The surface this binder covers, on a bacterial cytochrome c domain-containing protein, is formed by two helical stretches and a short piece of loop. It mixes nonpolar side chains with serines, glutamines and acidic residues.

Target sequence: MIHTARLMTAAIAASTVLVTGCSVNSSVQTYTPGLAVQMKDMQYWTHKLALSIEAGNLELIDFYHHELEEAVEDLIDSVESYDGFPIAELTESMLEPALETLEDRLDEENLQGMRTAFAGVVQSCNSCHQVTEHGFIRIGDGFGNNPFNQIFTR

Starting binder, a miniprotein of 64 residues: MSEVEKLKENFDKMLEKASELEDPEKYAEIVRLAFLLQLQGMGLDVEVFIEIEDGKPRFKYEPL

Backbone model:
Amino acid sequence: MIHTARLMTAAIAASTVLVTGCSVNSSVQTYTPGLAVQMKDMQYWTHKLALSIEAGNLELIDFYHHELEEAVEDLIDSVESYDGFPIAELTESMLEPALETLEDRLDEENLQGMRTAFAGVVQSCNSCHQVTEHGFIRIGDGFGNNPFNQIFTR
Amino acid sequence: MSEVEKLKENFDKMLEKASELEDPEKYAEIVRLAFLLQLQGMGLDVEVFIEIEDGKPRFKYEPL
Repeated sequence: MIHTARLMTAAIAASTVLVTGCSVNSSVQTYTPGLAVQMKDMQYWTHKLALSIEAGNLELIDFYHHELEEAVEDLIDSVESYDGFPIAELTESMLEPALETLEDRLDEENLQGMRTAFAGVVQSCNSCHQVTEHGFIRIGDGFGNNPFNQIFTR
Repeated sequence: MSEVEKLKENFDKMLEKASELEDPEKYAEIVRLAFLLQLQGMGLDVEVFIEIEDGKPRFKYEPL
């Protein structure tokens, strides 16, 4: 009987650890497949959100803020740690509050405030990358002529 | 409550968990650096350190 089709993605992180057994777990890895996908989704929603703020489109800003917030909640629920780094707690302490600040500016329909709050979102992404030995991955704001919301120069 | 105070509350909560972990000193340093980076992103030129307050670890920050 499969009427509770809420097989949430929460199983992803647990299954990769439990399936491999001890000898396979000693293999080095930089990302689990689930984490890499989650980072791609978050970057995509972050970029759409940037473009929506730049356009001043309140409906799109609300939509992409919600999509990013959902992706952030999924990360917190599915990735407690990665390579000994406390992913869920770092995300809860930095990125989630930054999104809440942006939501407040959106509720006020304060577009300039939204741009400032969005800079805090980007800063939170990059702070987490730095303290988890992934500082070589630098998220950009995505405004203007930045087609990937990422900084590729050293 | 200021944005900095709100941020500090979050990081102090993380810091409290360090004693429950396998490597509390490594965890605390990761958290300290994250807090420092957030404060720097807000334009603050500070150092961040840990003090015990009422039996609990707390972050403090002071201008450089």

Every structure and outcome described here is a model's prediction, not an experimental observation. At the start, binder helix 1 lies against target E89, L90, S93 and M94, while helix 2 runs from target F85 and P86 across to Q123, S127 and V131. Throughout, residues numbered 85 or higher belong to the target, and the rest to the binder. Each trial modifies the current lead, the best design so far.

## Trial 1: Y27F

Y27, on helix 2, rests on target P86 and hydrogen-bonds to E89. With phenylalanine there, predicted affinity worsens, and the starting design is retained. F27 touches both residues but lacks the hydrogen bond, and binder Q38 loses its bond to S127. The cost may lie partly in such shifts elsewhere, beyond the missing hydroxyl.

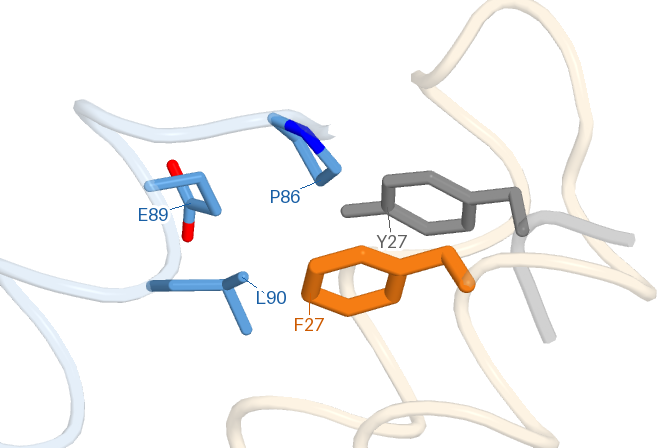
Y27F beside target P86, E89 and L90, with the old side chain gray, the new one orange and target residues blue. In every panel, a dashed line is a polar contact in that particular model; only those that persist from model to model count as bonds in the text.

## Trial 2: L7I

L7, on helix 1, only grazes target S93. The L7I variant should bind less tightly than the current lead. I7 makes no lasting contact, and although binder E3 gains a hydrogen bond to T101, helix 2 gives up interactions with V131 and S127. The β-branched side chain may alter how the helices sit.

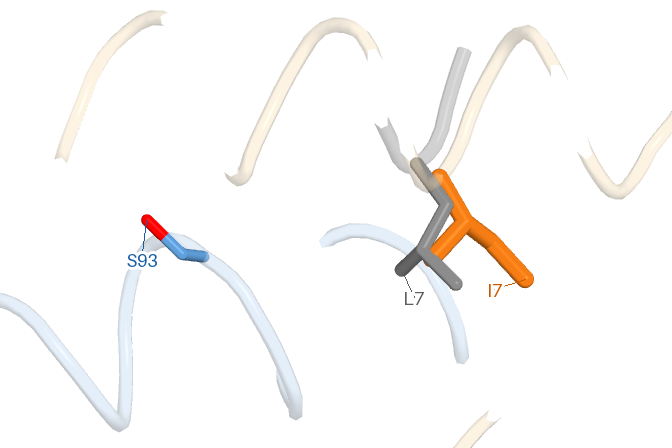
L7I near target S93.

## Trial 3: Y27S/L37V

Y27 meets target P86 and E89, while L37 lies against S127 and Q130 and makes a backbone hydrogen bond with Q123. Binding is predicted to be far looser than for the current lead. No reliable bound arrangement emerges. Shrinking both side chains plausibly removes support at both ends of helix 2, but their effects cannot be separated.

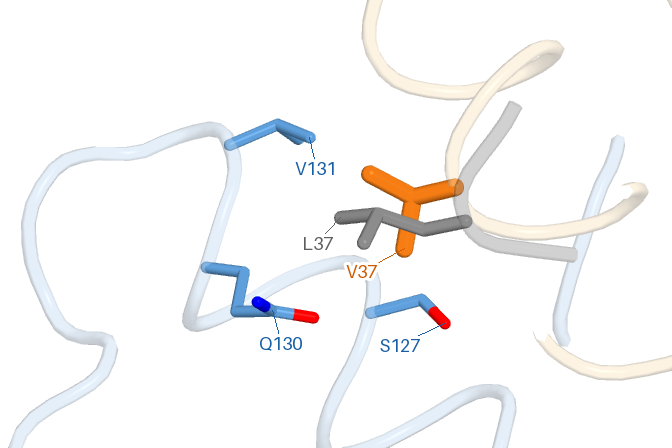
L37V with target S127, Q130 and V131.

## Trial 4: L33R

L33, on helix 2, scarcely reaches target V131. With arginine there, predicted affinity improves, and L33R is carried forward. R33 settles against V131. A longer side chain with a polar tip probably suits this edge, where its methylenes can cover the valine while its charge stays in water.

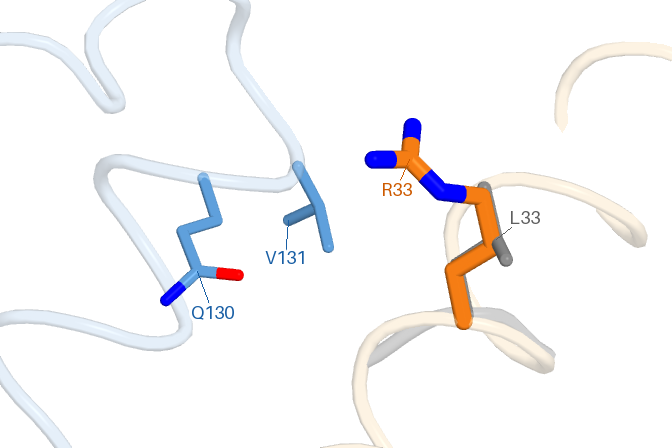
L33R beside target Q130 and V131.

## Trial 5: F11M/Q38M

F11 on helix 1 and Q38 on helix 2 both touch target M94, and Q38 hydrogen-bonds to S124 and S127. The variant should bind far more tightly than the current lead, and both replacements are kept. M11 contacts S93 and M94, while M38 spreads over M94, Q123, S124 and S127. Flexible nonpolar chains may fit around M94 better and avoid the cost of stripping water from an amide, though neither replacement can be credited alone.

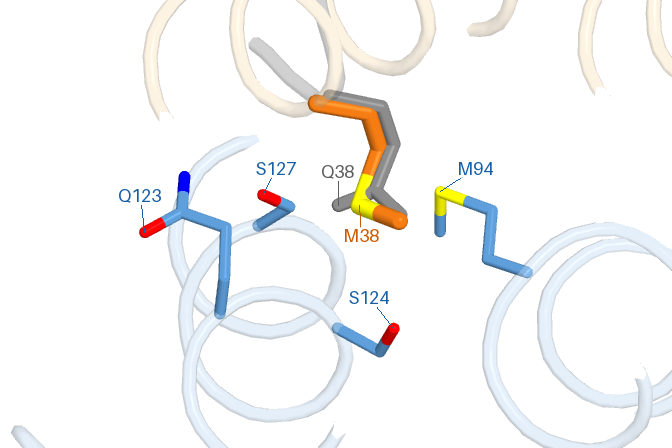
Q38M among target M94, Q123, S124 and S127.

## Trial 6: L37K

L37 covers target S127 and Q130 and has a backbone hydrogen bond with Q123. The predicted result is a looser binder than the current lead. K37 preserves all of these interactions, but binder I30 loses V131. The local contacts explain little, although a charge may be costly at this partly covered site.

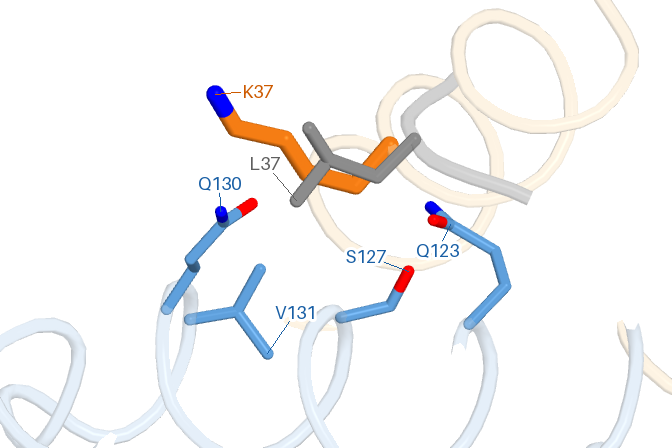
L37K with target Q123, S127, Q130 and V131.

## Trial 7: V31F

V31, on helix 2, has no consistent contact with the target. With phenylalanine there, computed affinity falls. F31 reaches P86, E89 and L90, and binder I30 gains L90, but M14 loses L90 and Y27 loses its bond to E89. The ring seems to gain its contacts by displacing its neighbours.

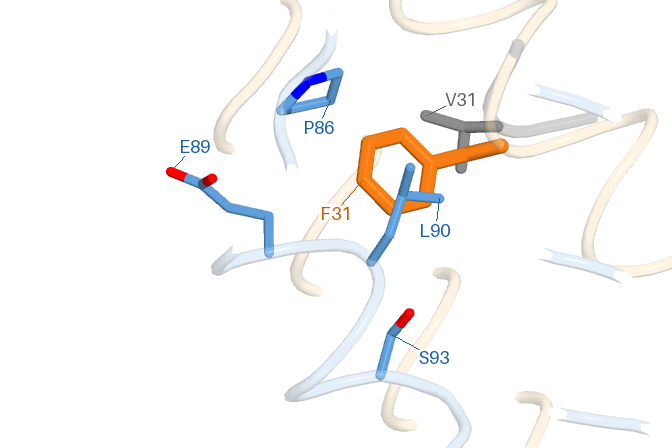
V31F near target P86, E89, L90 and S93.

## Trial 8: E3L

E3, near the start of helix 1, brushes target T101. The E3L variant is expected to bind more tightly and becomes the current lead. L3 rests on P97, binder K6 gains P97 and a salt bridge to D104, and L7 reaches M94, although M11 leaves S93. A nonpolar partner for the proline ring probably helps seat this end of the helix, and removing a negative charge near target E100 and D104 may also help.

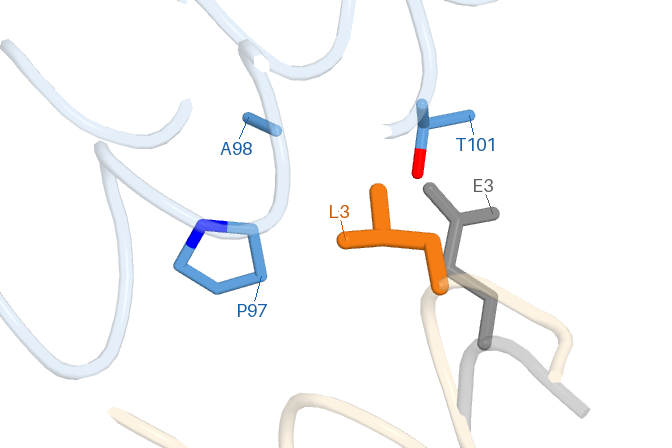
E3L beside target P97, A98 and T101.

## Trial 9: M11L

M11 lies against target M94. With leucine, predicted binding is on par with the current lead, which keeps M11. L11 touches S93 instead of M94, suggesting some latitude in how a nonpolar side chain fills this position.

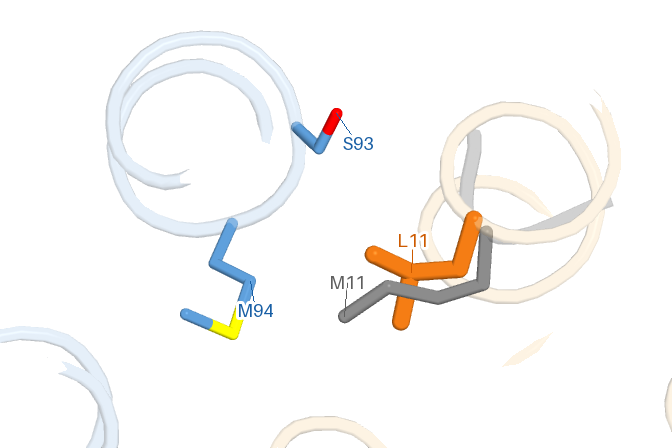
M11L with target S93 and M94.

## Trial 10: R33E

R33 contacts target V131, and this replacement reverses its charge. Predicted affinity is maintained, and R33 stays. E33 also lies on V131, so the earlier gain here probably reflects a flexible, polar-tipped side chain more than a positive charge.

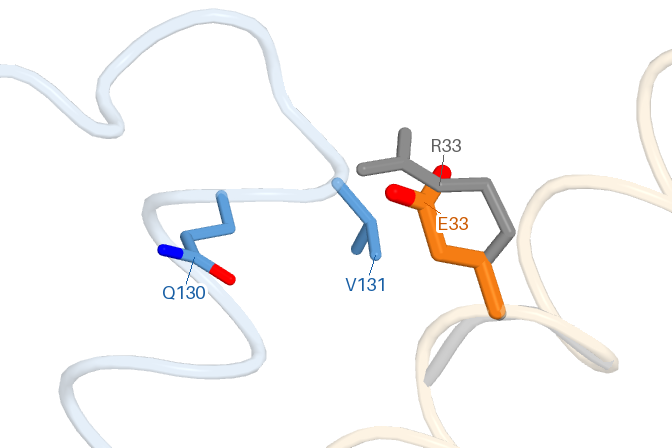
R33E beside target Q130 and V131.

## Trial 11: M14F/I30F

M14, on helix 1, touches target E89 and L90, while I30, on helix 2, covers F85, L90 and V131. The variant should bind less tightly than the current lead. Both rings keep those partners and add P86, but binder Y27 loses P86 and its bond to E89. Together, the rings may overcrowd this end of the interface.

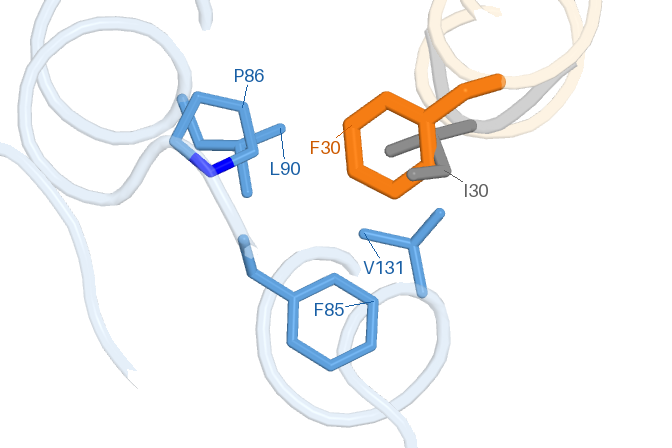
I30F among target F85, P86, L90 and V131.

## Trial 12: M14K

M14 spans target E89 and L90. With lysine there, the binder is predicted to hold more loosely than the current lead. K14 forms salt bridges with E89 and E92 but leaves L90, and binder N10 loses its hold on S93. Exposed ion pairs apparently do not repay the lost nonpolar contact and hydrogen bond.

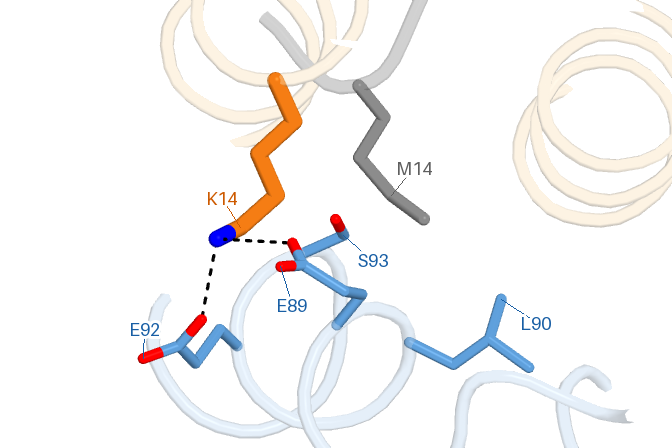
M14K with target E89, L90, E92 and S93.

## Trial 13: N10D/M38F

N10, on helix 1, touches target S93 and hydrogen-bonds to its backbone, while M38 covers M94, Q123, S124 and S127. Modelled affinity declines. D10 still touches S93 but loses the bond, as expected of a side chain with no donor. F38 exchanges packing on S127 for a backbone hydrogen bond, and binder I30 loses L90 and V131. The missing donor, the rigid ring or both could be responsible.

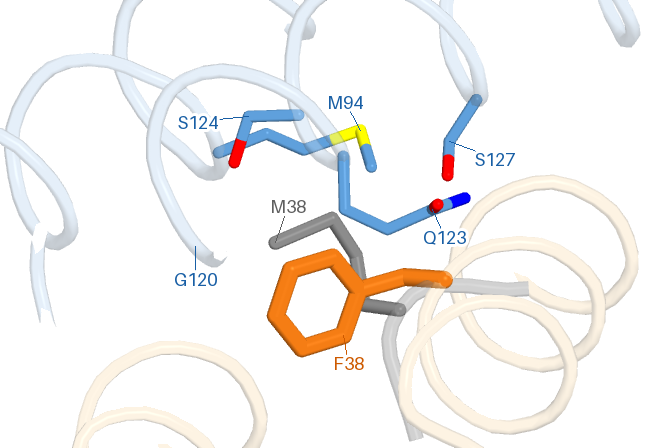
M38F among target M94, G120, Q123, S124 and S127.

## Trial 14: L3E/N10A

L3 sits on target P97, and N10 bonds to the backbone of S93. The variant should bind far less tightly than the current lead. E3 hydrogen-bonds to T101, A10 touches S93 without a bond, and binder K6 loses P97 and its salt bridges to E100 and D104. This fits the idea that L3 helps position K6, though N10A may share the cost.

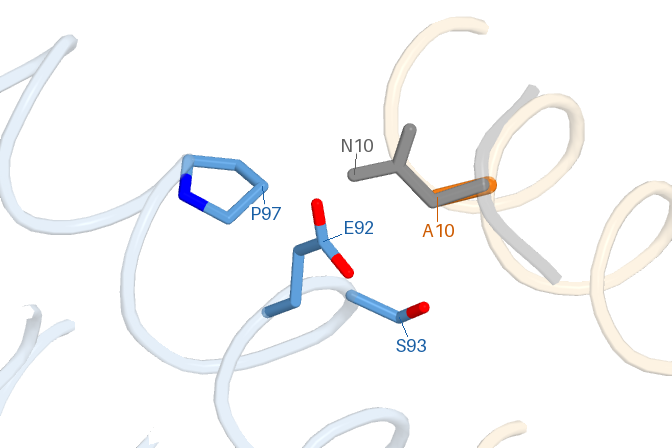
N10A near target E92, S93 and P97.

## Trial 15: A34L

A34, on helix 2, fits against target M94 and V131. The prediction is much looser binding than for the current lead. L34 adds S127, but binder L3 and K6 leave P97, and L7 leaves M94. Extra bulk where the proteins approach closely probably acts as a wedge, lifting the start of helix 1.

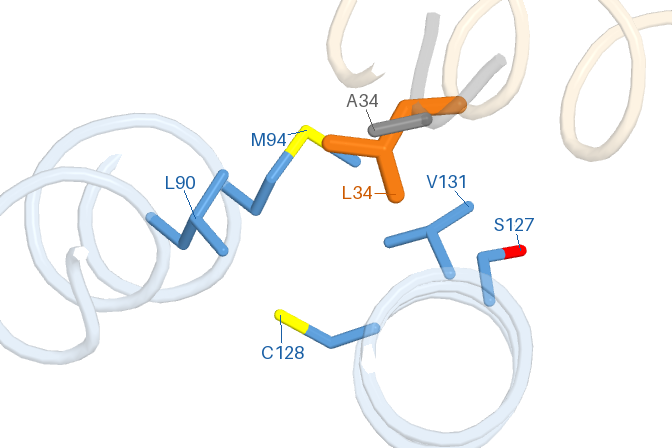
A34L with target L90, M94, S127, C128 and V131.

## Trial 16: K6H/G41D

K6 lies on target P97 and pairs with E100 and D104, while G41, on helix 2, just reaches Q123. Predicted affinity drops sharply. The complex cannot be modelled with confidence, so any explanation is tentative. Histidine is shorter than lysine and mostly neutral, and aspartate adds bulk and charge close to the target.

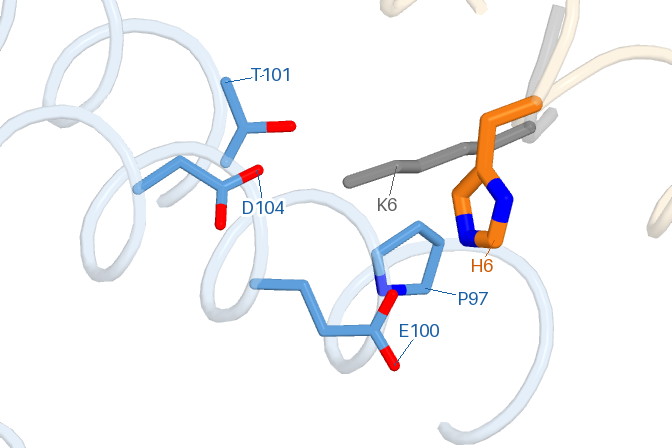
K6H, laid onto the current lead's pose, near target P97, E100, T101 and D104.

## Trial 17: N10Q/M11I

N10 bonds to the backbone of target S93, and M11 contacts M94. The variant is expected to bind less tightly than the current lead. Q10 touches S93 and P97 without that bond, I11 only skims S93 and M94, and binder K17 loses its salt bridge to E89. The longer amide may overshoot its partner, and isoleucine may fit poorly, but neither is tested alone.

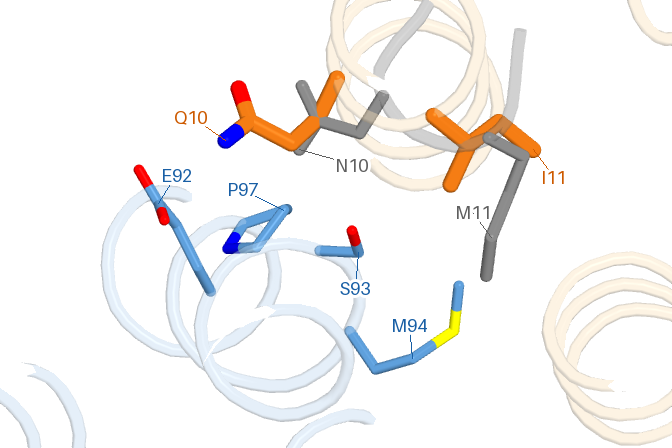
N10Q/M11I beside target E92, S93, M94 and P97.

## Trial 18: Y27L

Y27 covers target P86 and hydrogen-bonds to E89. Computed binding is about level with the current lead, which retains Y27. L27 keeps only the P86 contact, so the hydrogen bond appears dispensable in this design. The contacts do not explain why phenylalanine fares worse in trial 1, which uses a different background.

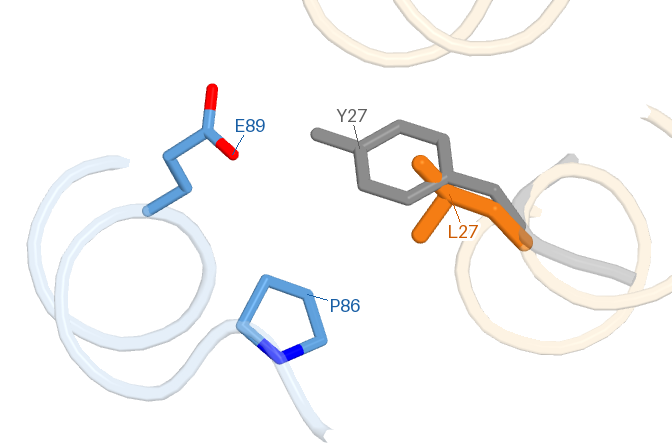
Y27L with target P86 and E89.

## Trial 19: L3V/A34F

L3 touches target P97, and A34 meets M94 and V131. Predicted affinity worsens greatly. V3 finds no stable partner, F34 adds S124 and S127, binder K6 loses P97 and E100, and L7 loses M94. The resemblance to A34L suggests another wedge, although the shorter valine may contribute.

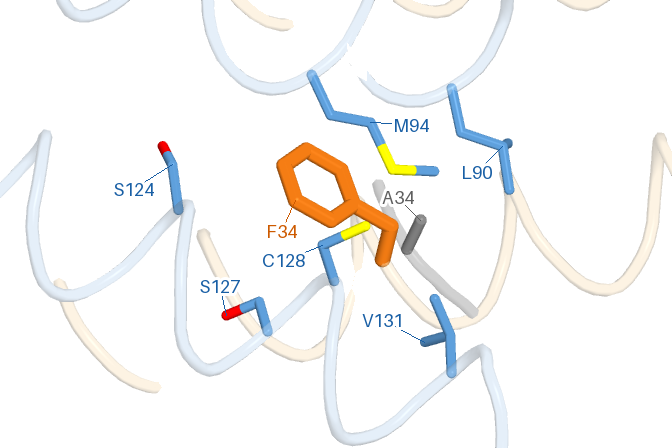
A34F among target L90, M94, S124, S127, C128 and V131.

## What the target asks of a binder

The best design is the lead from trial 8. It carries E3L/F11M/L33R/Q38M, has a confidently modelled interface, and is predicted to bind far more tightly than the starting design.

Final sequence: MSLVEKLKENMDKMLEKASELEDPEKYAEIVRRAFLLMLQGMGLDVEVFIEIEDGKPRFKYEPL

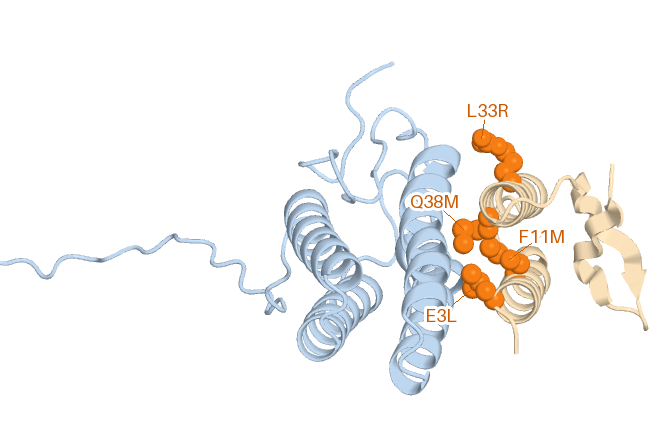
The final complex, with the target pale blue, the binder pale orange and the side chains that differ from the start shown as orange spheres.

The predictions favor a nonpolar centre around target M94, built from binder L7, flexible M11 and M38, and a small A34. Leucine serves about equally well at position 11. Beside this centre, M14 and I30 cover target L90, and L37 lies over S127 and Q130.

Along helix 1, they favor leucine at position 3 against P97, lysine at 6 reaching E100 and D104, and asparagine at 10 bonding to the backbone of S93, although positions 6 and 10 are varied only in paired replacements. The edges allow more choice: tyrosine or leucine at 27 against P86, and arginine or glutamate at 33 against V131.

The clearest thing to avoid is bulk at position 34. The predictions also disfavor added aromatic rings around target L90, lysine at 14 or 37, and isoleucine at 7. On this surface, a new local contact is seldom worth unseating the contacts around it.